The antibody Fv in this series covered a surface of bacterial D-3-phosphoglycerate dehydrogenase built around an exposed strand. On one side, a leucine and a phenylalanine formed a small hydrophobic patch. On the other, a helix and its neighbouring loops presented a run of acidic side chains. All structures and outcomes here were computed, so every effect on binding is a prediction with no measurement behind it.

Target sequence: MAKVSLEKDKIKFLLVEGVHQKALESLRAAGYTNIEFHKGALDDEQLKESIRDAHFIGLRSRTHLTEDVINAAEKLVAIGCFCIGTNQVDLDAAAKRGIPGI

Starting Fv: VH: EVQLVESGAEVKKPGSSVKVSCKASGGSFSVYYYSWVRQAPGQGLEWMGRIKPIFGRIRYAQKFQGRVTITADESTSTAYMELSSLRSEDTAVYYCARRGSGEMGWILAYWGQGTTVTVSS VL: QSALTQPASVSGSLGQSVTISCTGTSSNIGGDDYVSWYQQHPGKAPNLMIYDDLRAPGVSNRFSGSKSGNTASLTISGLQAEDEADYYCSSYAGGLTQVFGGGTKLTVL

Predicted complex (target, then binder):
């Protein structure tokens, strides 16, 4: 049985604050289809909902990955921070989960 | 190509319930939000609620809270909307809609053809 | 009664421009999420046209959108007969909900 192309259809990219419009085009060209893109930052309830199934989140300075948000991110494997520093990311919570930052 | 095909028109009596189906094709079913939007004759669009099938995560518009039930069946790639305690003002076309991939977060990129529900004695 | 306010109707002549407004609050239109615009011809499902200042695939560049404060605008330039339709705005409304405007009938003279 051939392994389905599950990685691309099942890999979720959550992109907020308009992060990487050009990357969105590149991801689509590479066959990634599970992309959730937002122009702005998400409110806390929306962020916890959207990050639950995300494998990757791309964000900027207005998005805060607090401990309770990171704990809600059941599948998160990478964080791309497109701003100066990582002060909006709870680095202790991310490290406990083994999630590489930036 | 994403397609949403809704069930056929229904005529119902006041006080009964209706369940409209929305079969999705052309992509992964479970990972997208599906919304239900209705339109009474000569009236505007009214958002009723949404579901993300993979979680069973549901949100209803306050107006319909307690009367609407939105569900999904992953095995058939079908979303459902059930409206109970029907009144004549529930006569409307009921649309299902799905958000787009990418830059289309909360927007409704794909629409079903609509299901006409008529509530009359 | 809609959560977002649109004029009931607007009109314009062939070749001219019209603008349709959509006014809400800081918790919906004034927020950081997209405001979307849908065109609906009689007897048809709505069709996504615009989200903020971006056009849906296949939509003419005669359609443009903008937002300032709590008001979003849809502008249609070079009016054509086929533009005669109903137009709806929509926005995220907090609490994982969204809302529509009341709709605007565009008449092309």
């Amino acid at each position: 049985m051939a392994k389905v192309s599950l990685e691309k259809d099942k890999i979720k990219f959550l992109l907020v604050e308009g992060v990487h419009q050009k990357a969105l085009e590149s991801l689509r060209a590479a066959g990634y289809t599970n992309i959730e893109f937002h122009k702005g930052a998400l409110d806390d309830e929306q962020l916890k909902e959207s990050i639950r199934d995300a494998h990757f989140i791309g964000l900027r300075s207005r998005t805060h990955l607090t401990e309770d948000v990171i704990n809600a991110a059941e599948k998160l494997v990478a964080i791309g921070c497109f701003c100066i520093g990582t002060n909006q990311v709870d680095l202790d919570a991310a490290a406990k989960r083994g999630i590489p930052g930036i | 190509e994403v397609q949403l095909v809704e069930s056929g028109a229904e005529v119902k009596k006041p006080g009964s319930s209706v369940k409209v189906s929305c079969k999705a094709s052309g992509g992964s079913f479970s990972v997208y939000y599906y919304s239900w939007v209705r339109q009474a004759p000569g009236q505007g669009l009214e958002w009723m609620g949404r579901i993300k099938p993979i979680f069973g995560r549901i949100r209803y518009a306050q107006k319909f809270q307690g009367r609407v039930t939105i569900t999904a069946d992953e095995s058939t790639s079908t979303a459902y909307m059930e409206l109970s305690s029907l009144r004549s003002e529930d006569t409307a076309v009921y649309y299902c809609a799905r958000r787009g991939s990418g830059e289309m977060g909360w927007i409704l990129a794909y629409w079903g053809q609509g299901t006409t529900v008529t509530v009359s004695s | 009664q809609s959560a977002l306010t649109q004029p009931a109707s607007v009109s314009g002549s062939l070749g001219q421009s019209v603008t349709i407004s959509c006014t809400g609050t800081s918790s919906n239109i004034g927020g950081d999420d997209y405001v979307s615009w849908y065109q609906q011809h009689p007897g048809k499902a709505p069709n996504l046209m615009i989200y903020d200042d971006l056009r849906a695939p296949g939509v003419s560049n005669r359609f443009s959108g903008s937002k300032s404060g709590n008001t979003a605008s849809l502008t249609i330039s070079g009016l054509q007969a086929e533009d005669e339709a109903d137009y709806y705005c929509s926005s995220y409304a907090g609490g994982l909900t969204q809302v529509f405007g009341g709709g605007t009938k565009l008449t092309v003279l």

Numbering runs sequentially along each chain, without an antibody numbering scheme. Antibody residues are marked heavy or light, and all others belong to the target. Each round was compared with the template, the best design up to that point.

Round 1 introduced heavy G105Y, and the design ranked higher. The glycine, in CDR-H3, had made a backbone hydrogen bond with target F37. The tyrosine instead lay against E36 and hydrogen-bonded to K12, which apparently outweighed hydrogen bonds lost here and at heavy Y32 and light D32. This became the template.

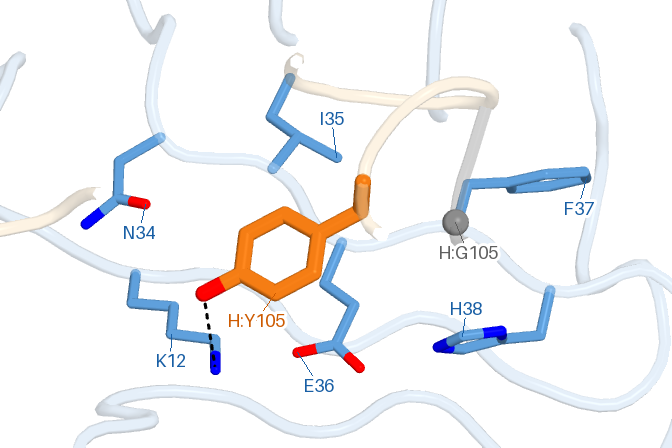
Heavy G105Y near target K12, E36 and F37, with the old residue in gray, the new in orange and the target in blue. In every panel, a dashed line is a polar contact in that particular model; a bond that most other predictions lack is treated as absent in the text.

Round 2 paired heavy E103R/light Y34W and ranked far lower. The arginine still touched target L24 and F37 but lacked the glutamate's hydrogen bond to Q21. The tryptophan gave up the tyrosine's packing against K39 and only grazed H38. Either change could have been responsible.

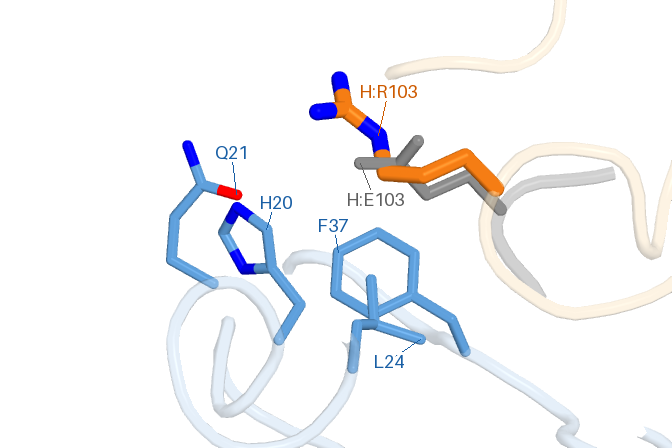
Heavy E103R beside target Q21, L24 and F37.

With heavy Y33H/light Y34T in round 3, the modelled interface deteriorated sharply. Heavy Y33 had packed against and hydrogen-bonded to target E49, whereas histidine found no lasting partner, and the threonine hardly reached K39. Both replacements may have been too short, though their effects were not separated.

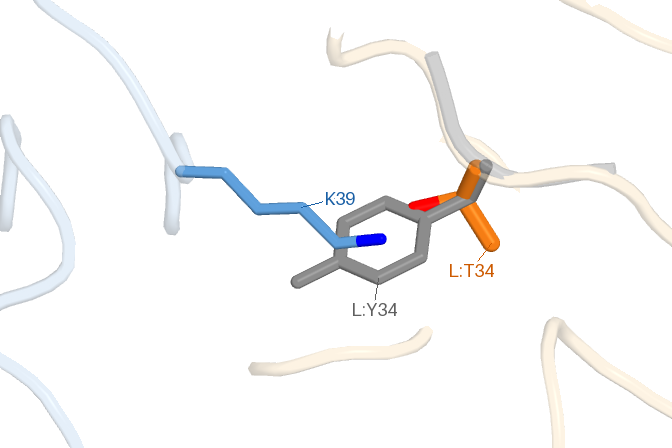
Light Y34T near target K39, with the old binder overlaid on the new pose.

Round 4, heavy R57I/E103L, was superior by the score. The isoleucine stayed against target E49, giving up the arginine's salt bridge but removing a positive charge near R52. The leucine kept contact with hydrophobic L24 and F37 without the hydrogen bond to Q21, and heavy F55 gained packing against E74 and K75. Both changes entered the template, with the credit undivided.

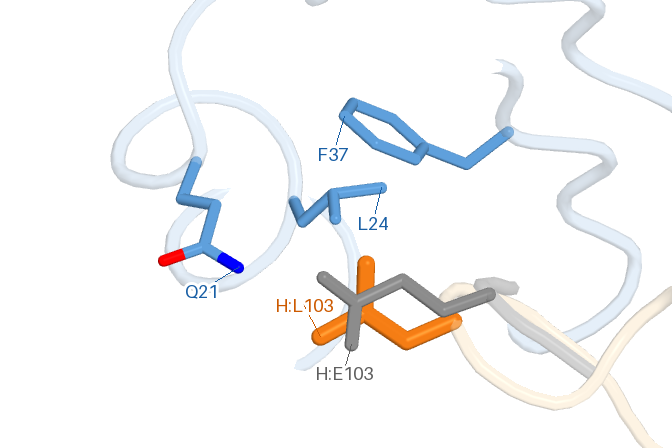
Heavy E103L beside target Q21, L24 and F37.

Heavy I57K, in round 5, ranked far lower. Lysine retained the packing against target E49, added a hydrogen bond to its backbone and formed a salt bridge with D53. However, it also sat near positive K12, and heavy W106 lost contact with Q46. Those costs may have exceeded the gains.

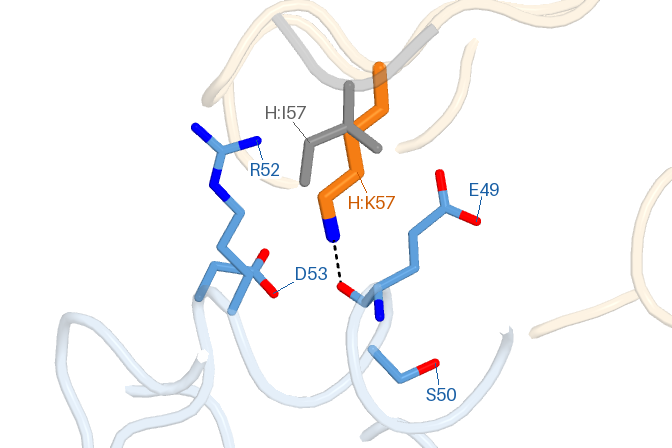
Heavy I57K with target E49, R52 and D53.

Round 6 combined heavy G102L/light D32H and was much inferior by the score. The glycine had bonded backbone to backbone with target I35, while the aspartate had only brushed K39 and G40. The variant could not be placed reliably. Leucine crowding the strand is a plausible cause, but the pair cannot establish it.

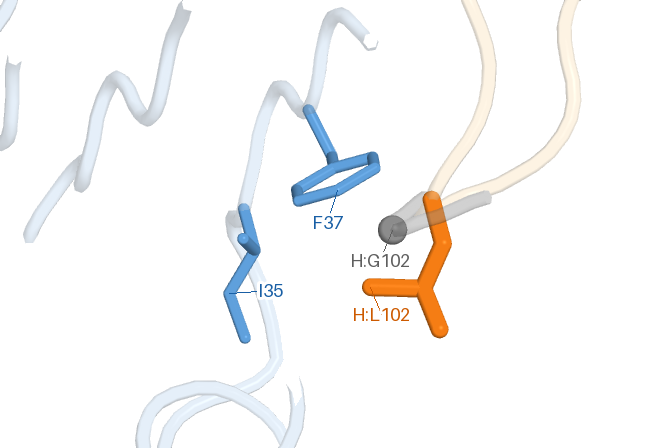
Heavy G102L with target I35 and F37.

In round 7, heavy I57H/S101I made the modelled interface far worse. Histidine added a hydrogen bond to target E49, while the new isoleucine merely rested on T33, replacing serine's hydrogen bonds to the T33 and I35 backbone. Heavy I54 and heavy F55 also lost some packing. The missing hydroxyl, the disturbed CDR-H2 or both could account for the drop.

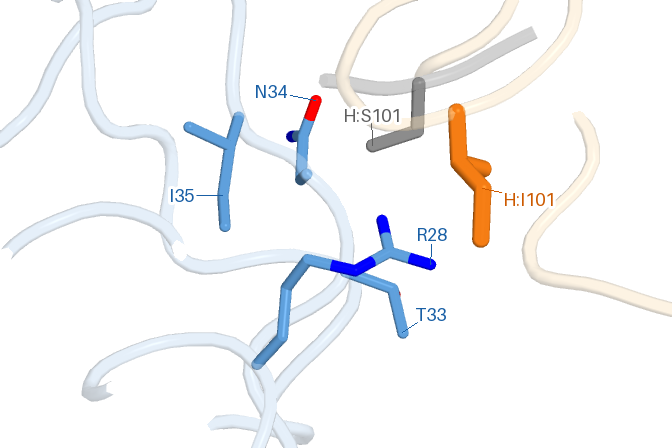
Heavy S101I near target R28, T33 and I35.

Heavy W106H left the ranking about level in round 8. Tryptophan had spanned target E36, H38 and Q46, whereas histidine touched only H38 but hydrogen-bonded to it. The polar contact seemingly made up for the smaller ring, and the template kept tryptophan.

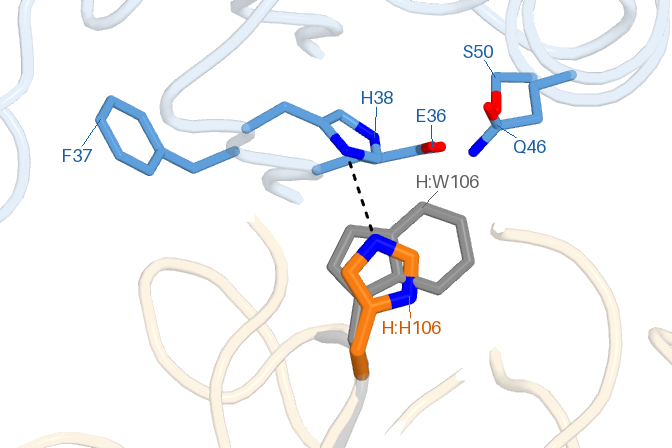
Heavy W106H among target E36, H38 and Q46.

Round 9 tried heavy F55E, which ranked lower. Phenylalanine had lain across target R52, D53, E74 and K75. Glutamate formed salt bridges with R52 and K75 but brought its charge close to E74. A neutral ring probably suited this patch of mixed charges better.

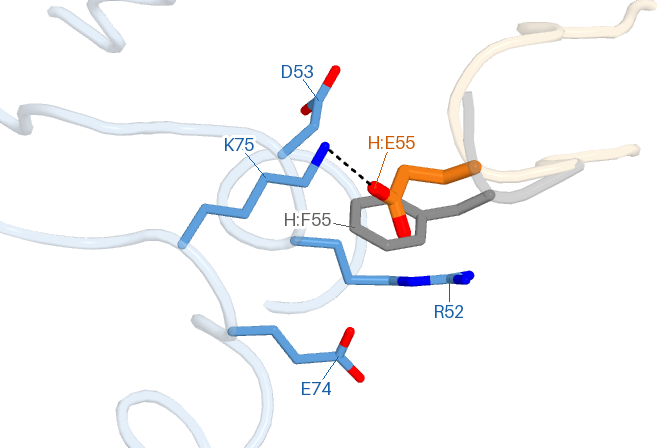
Heavy F55E among target R52, D53, E74 and K75.

The modelled interface improved with heavy W106Y in round 10. Tyrosine let go of target Q46, kept the packing against E36 and H38, and hydrogen-bonded to E36, which heavy Y105 ceased to do. Heavy S101 traded its bond to I35 for one to R28, and light D33 bonded to H38. Tyrosine may have balanced packing and hydrogen bonding better than tryptophan or histidine, and it was carried forward.

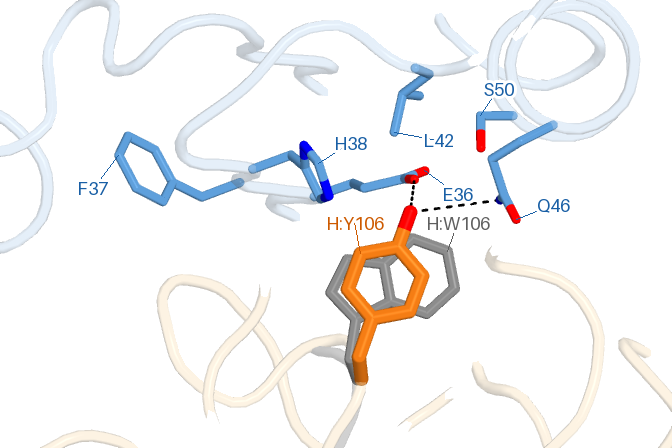
Heavy W106Y among target E36, H38 and Q46.

Round 11, heavy Y33K, was far inferior by the score. A salt bridge replaced the tyrosine's hydrogen bond to target E49, and several contacts elsewhere shifted. Heavy R50 and heavy R59 already paired with E49, so another positive charge may have been poor compensation for losing the tyrosine.

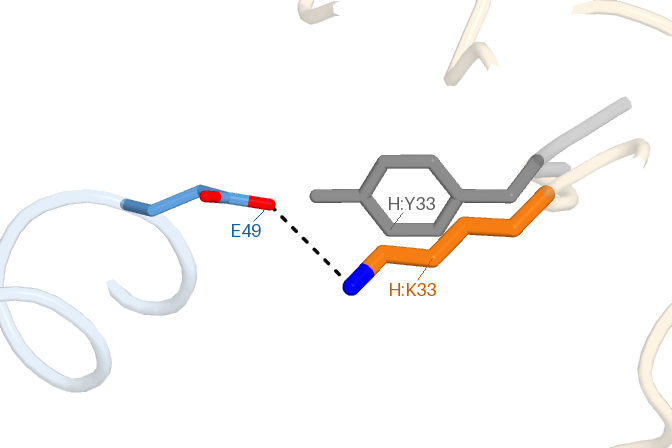
Heavy Y33K beside target E49.

In round 12, heavy L103E restored the starting residue and ranked about the same, so leucine stayed. Glutamate still lay on target L24 and F37, exchanging contact with Q21 for a salt bridge to R28. This suggests that heavy R57I supplied the gain in round 4, although the template had since changed.

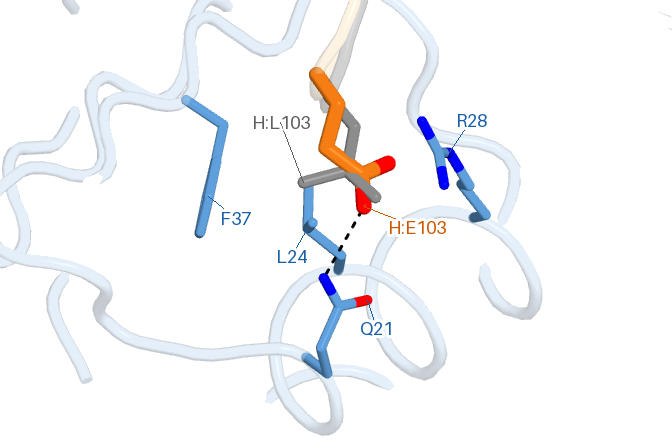
Heavy L103E with target Q21, L24, R28 and F37.

Heavy S28E made little difference to the score in round 13 and was not kept. Serine had touched target K10, and glutamate extended that contact to D9 without forming a salt bridge. The adjacent opposite charges perhaps offered an acid no net advantage.

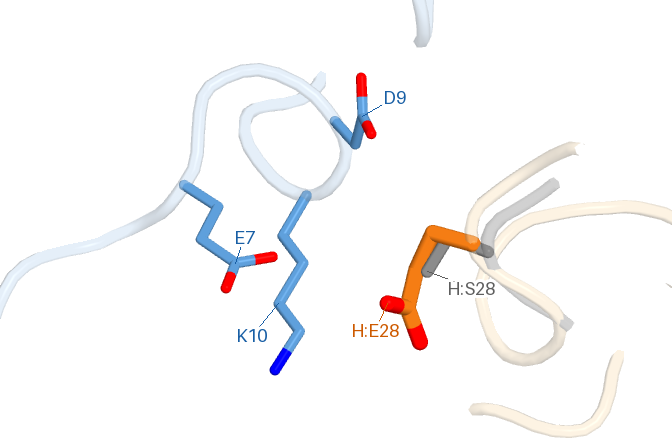
Heavy S28E near target E7, D9 and K10.

Round 14 reversed a charge with heavy K52D, and the design ranked far lower. Lysine had formed a salt bridge with target D53 despite lying near K12. No dependable pose emerged for the variant, so repulsion between the new aspartate and D53 remains an inference.

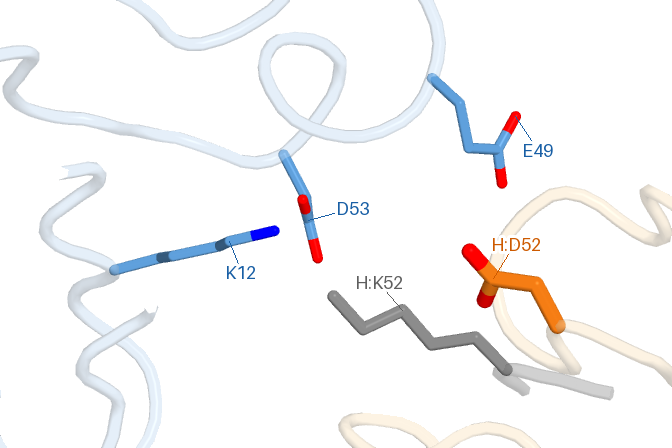
Heavy K52D with target K12, E49 and D53.

With heavy Y105R in round 15, the modelled interface deteriorated severely. Tyrosine had rested against target E36, and although arginine could in principle pair with that acid, the complex was too uncertain to assign contacts. The site seemed to value the ring over a complementary charge.

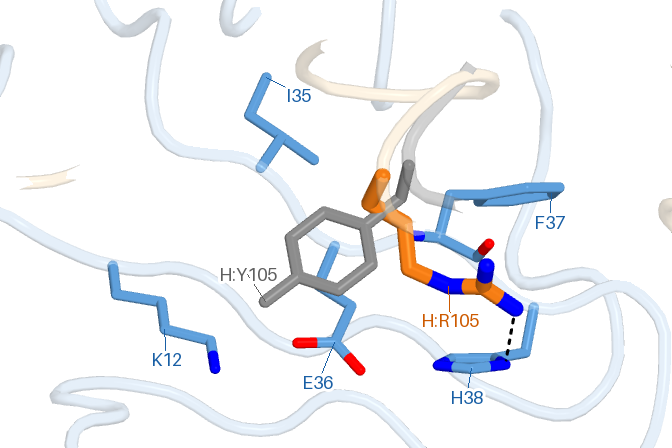
Heavy Y105R near target K12, E36 and H38.

Light D32Y, in round 16, roughly tied with the template and was not adopted. Aspartate had touched target G40, while tyrosine hydrogen-bonded to D43. Gains elsewhere, including a backbone bond from heavy G102 to F37, appeared to offset losses at heavy R59 and heavy S101.

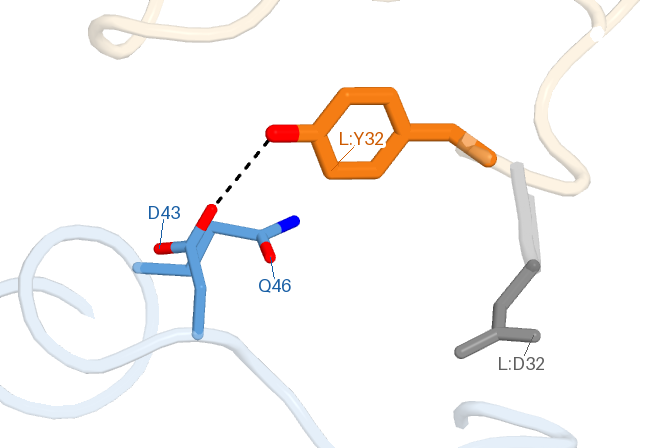
Light D32Y near target D43 and Q46, with the old binder overlaid on the new pose.

Round 17 made the change heavy Y32S, which was inferior by the score. Tyrosine had only skimmed target T33 and serine held no stable contact, so the direct contacts explain little. Losses at heavy S101, heavy L103 and light D33 hint that the ring supported the binding loops.

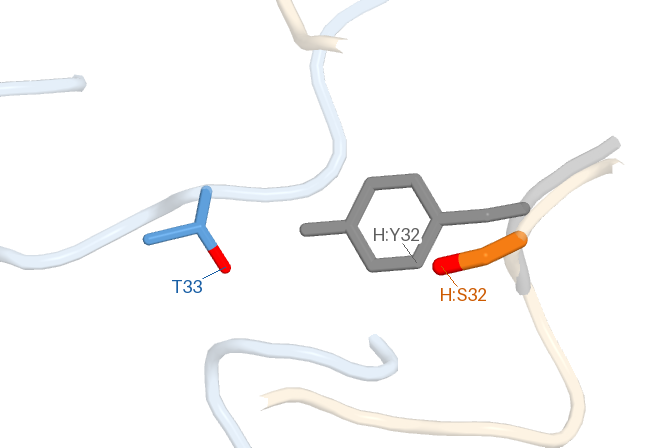
Heavy Y32S beside target T33.

Light L96T ranked lower in round 18. The leucine, in CDR-L3, had leaned on target E45 and Q46 in the acidic helix, whereas threonine scarcely met Q46. Its shorter reach probably contributed, along with contacts lost at light D32, light D33 and heavy S101.

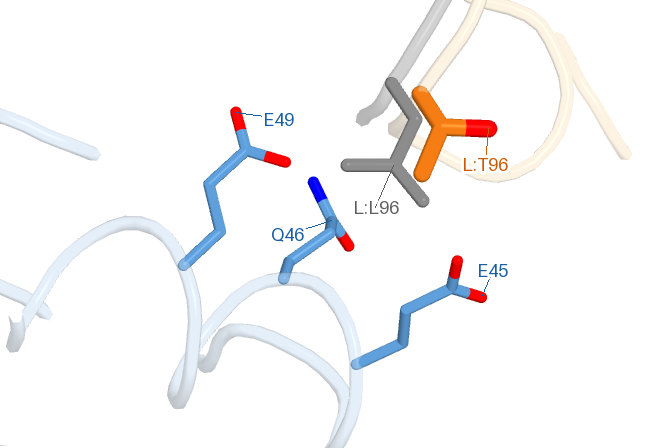
Light L96T near target E45, Q46 and E49.

The best design overall was the template from round 10, carrying heavy R57I/E103L/G105Y/W106Y with an unchanged light chain. It ranked far higher than the start, and its interface was predicted with moderate confidence.

Final Fv: VH: EVQLVESGAEVKKPGSSVKVSCKASGGSFSVYYYSWVRQAPGQGLEWMGRIKPIFGIIRYAQKFQGRVTITADESTSTAYMELSSLRSEDTAVYYCARRGSGLMYYILAYWGQGTTVTVSS VL: QSALTQPASVSGSLGQSVTISCTGTSSNIGGDDYVSWYQQHPGKAPNLMIYDDLRAPGVSNRFSGSKSGNTASLTISGLQAEDEADYYCSSYAGGLTQVFGGGTKLTVL

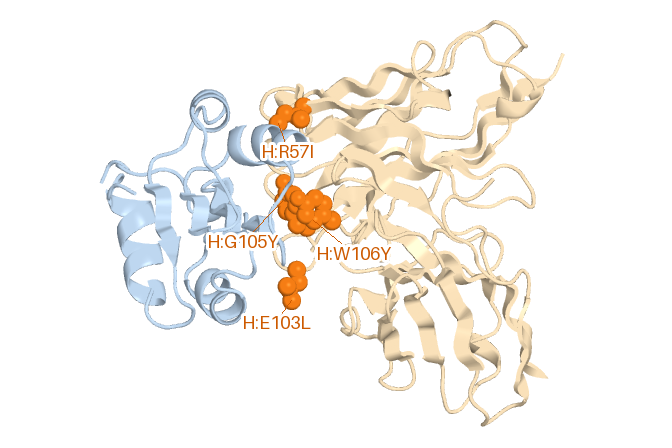
The whole final complex, with the target in pale blue, the binder in pale orange and side chains that differ from the start as orange spheres.

Along the target's strand, the predictions favored a CDR-H3 with tyrosines at heavy 105 and 106, both against E36 and the latter also against H38. Heavy S101 and heavy G102 supplied hydrogen bonds to the target backbone and look worth keeping small, though each was changed only as part of a pair. Heavy 103 covered L24 and F37 about equally well as leucine or glutamate.

Around the acidic helix, the predictions favored tyrosine at heavy 33 for E49, lysine at heavy 52 for D53, and nonpolar packing from heavy F55, heavy I57 and light L96. Heavy Y32 was preferred to serine despite its marginal contact, while heavy 28 and light 32 tolerated the replacements tried.

The changes to avoid were shrinking those supporting and packing residues, reversing the charge facing D53, and trading a ring or the heavy 57 isoleucine for a charged side chain. Charged as this surface is, new salt bridges at heavy 33, 55 and 57 all came with poorer predicted binding.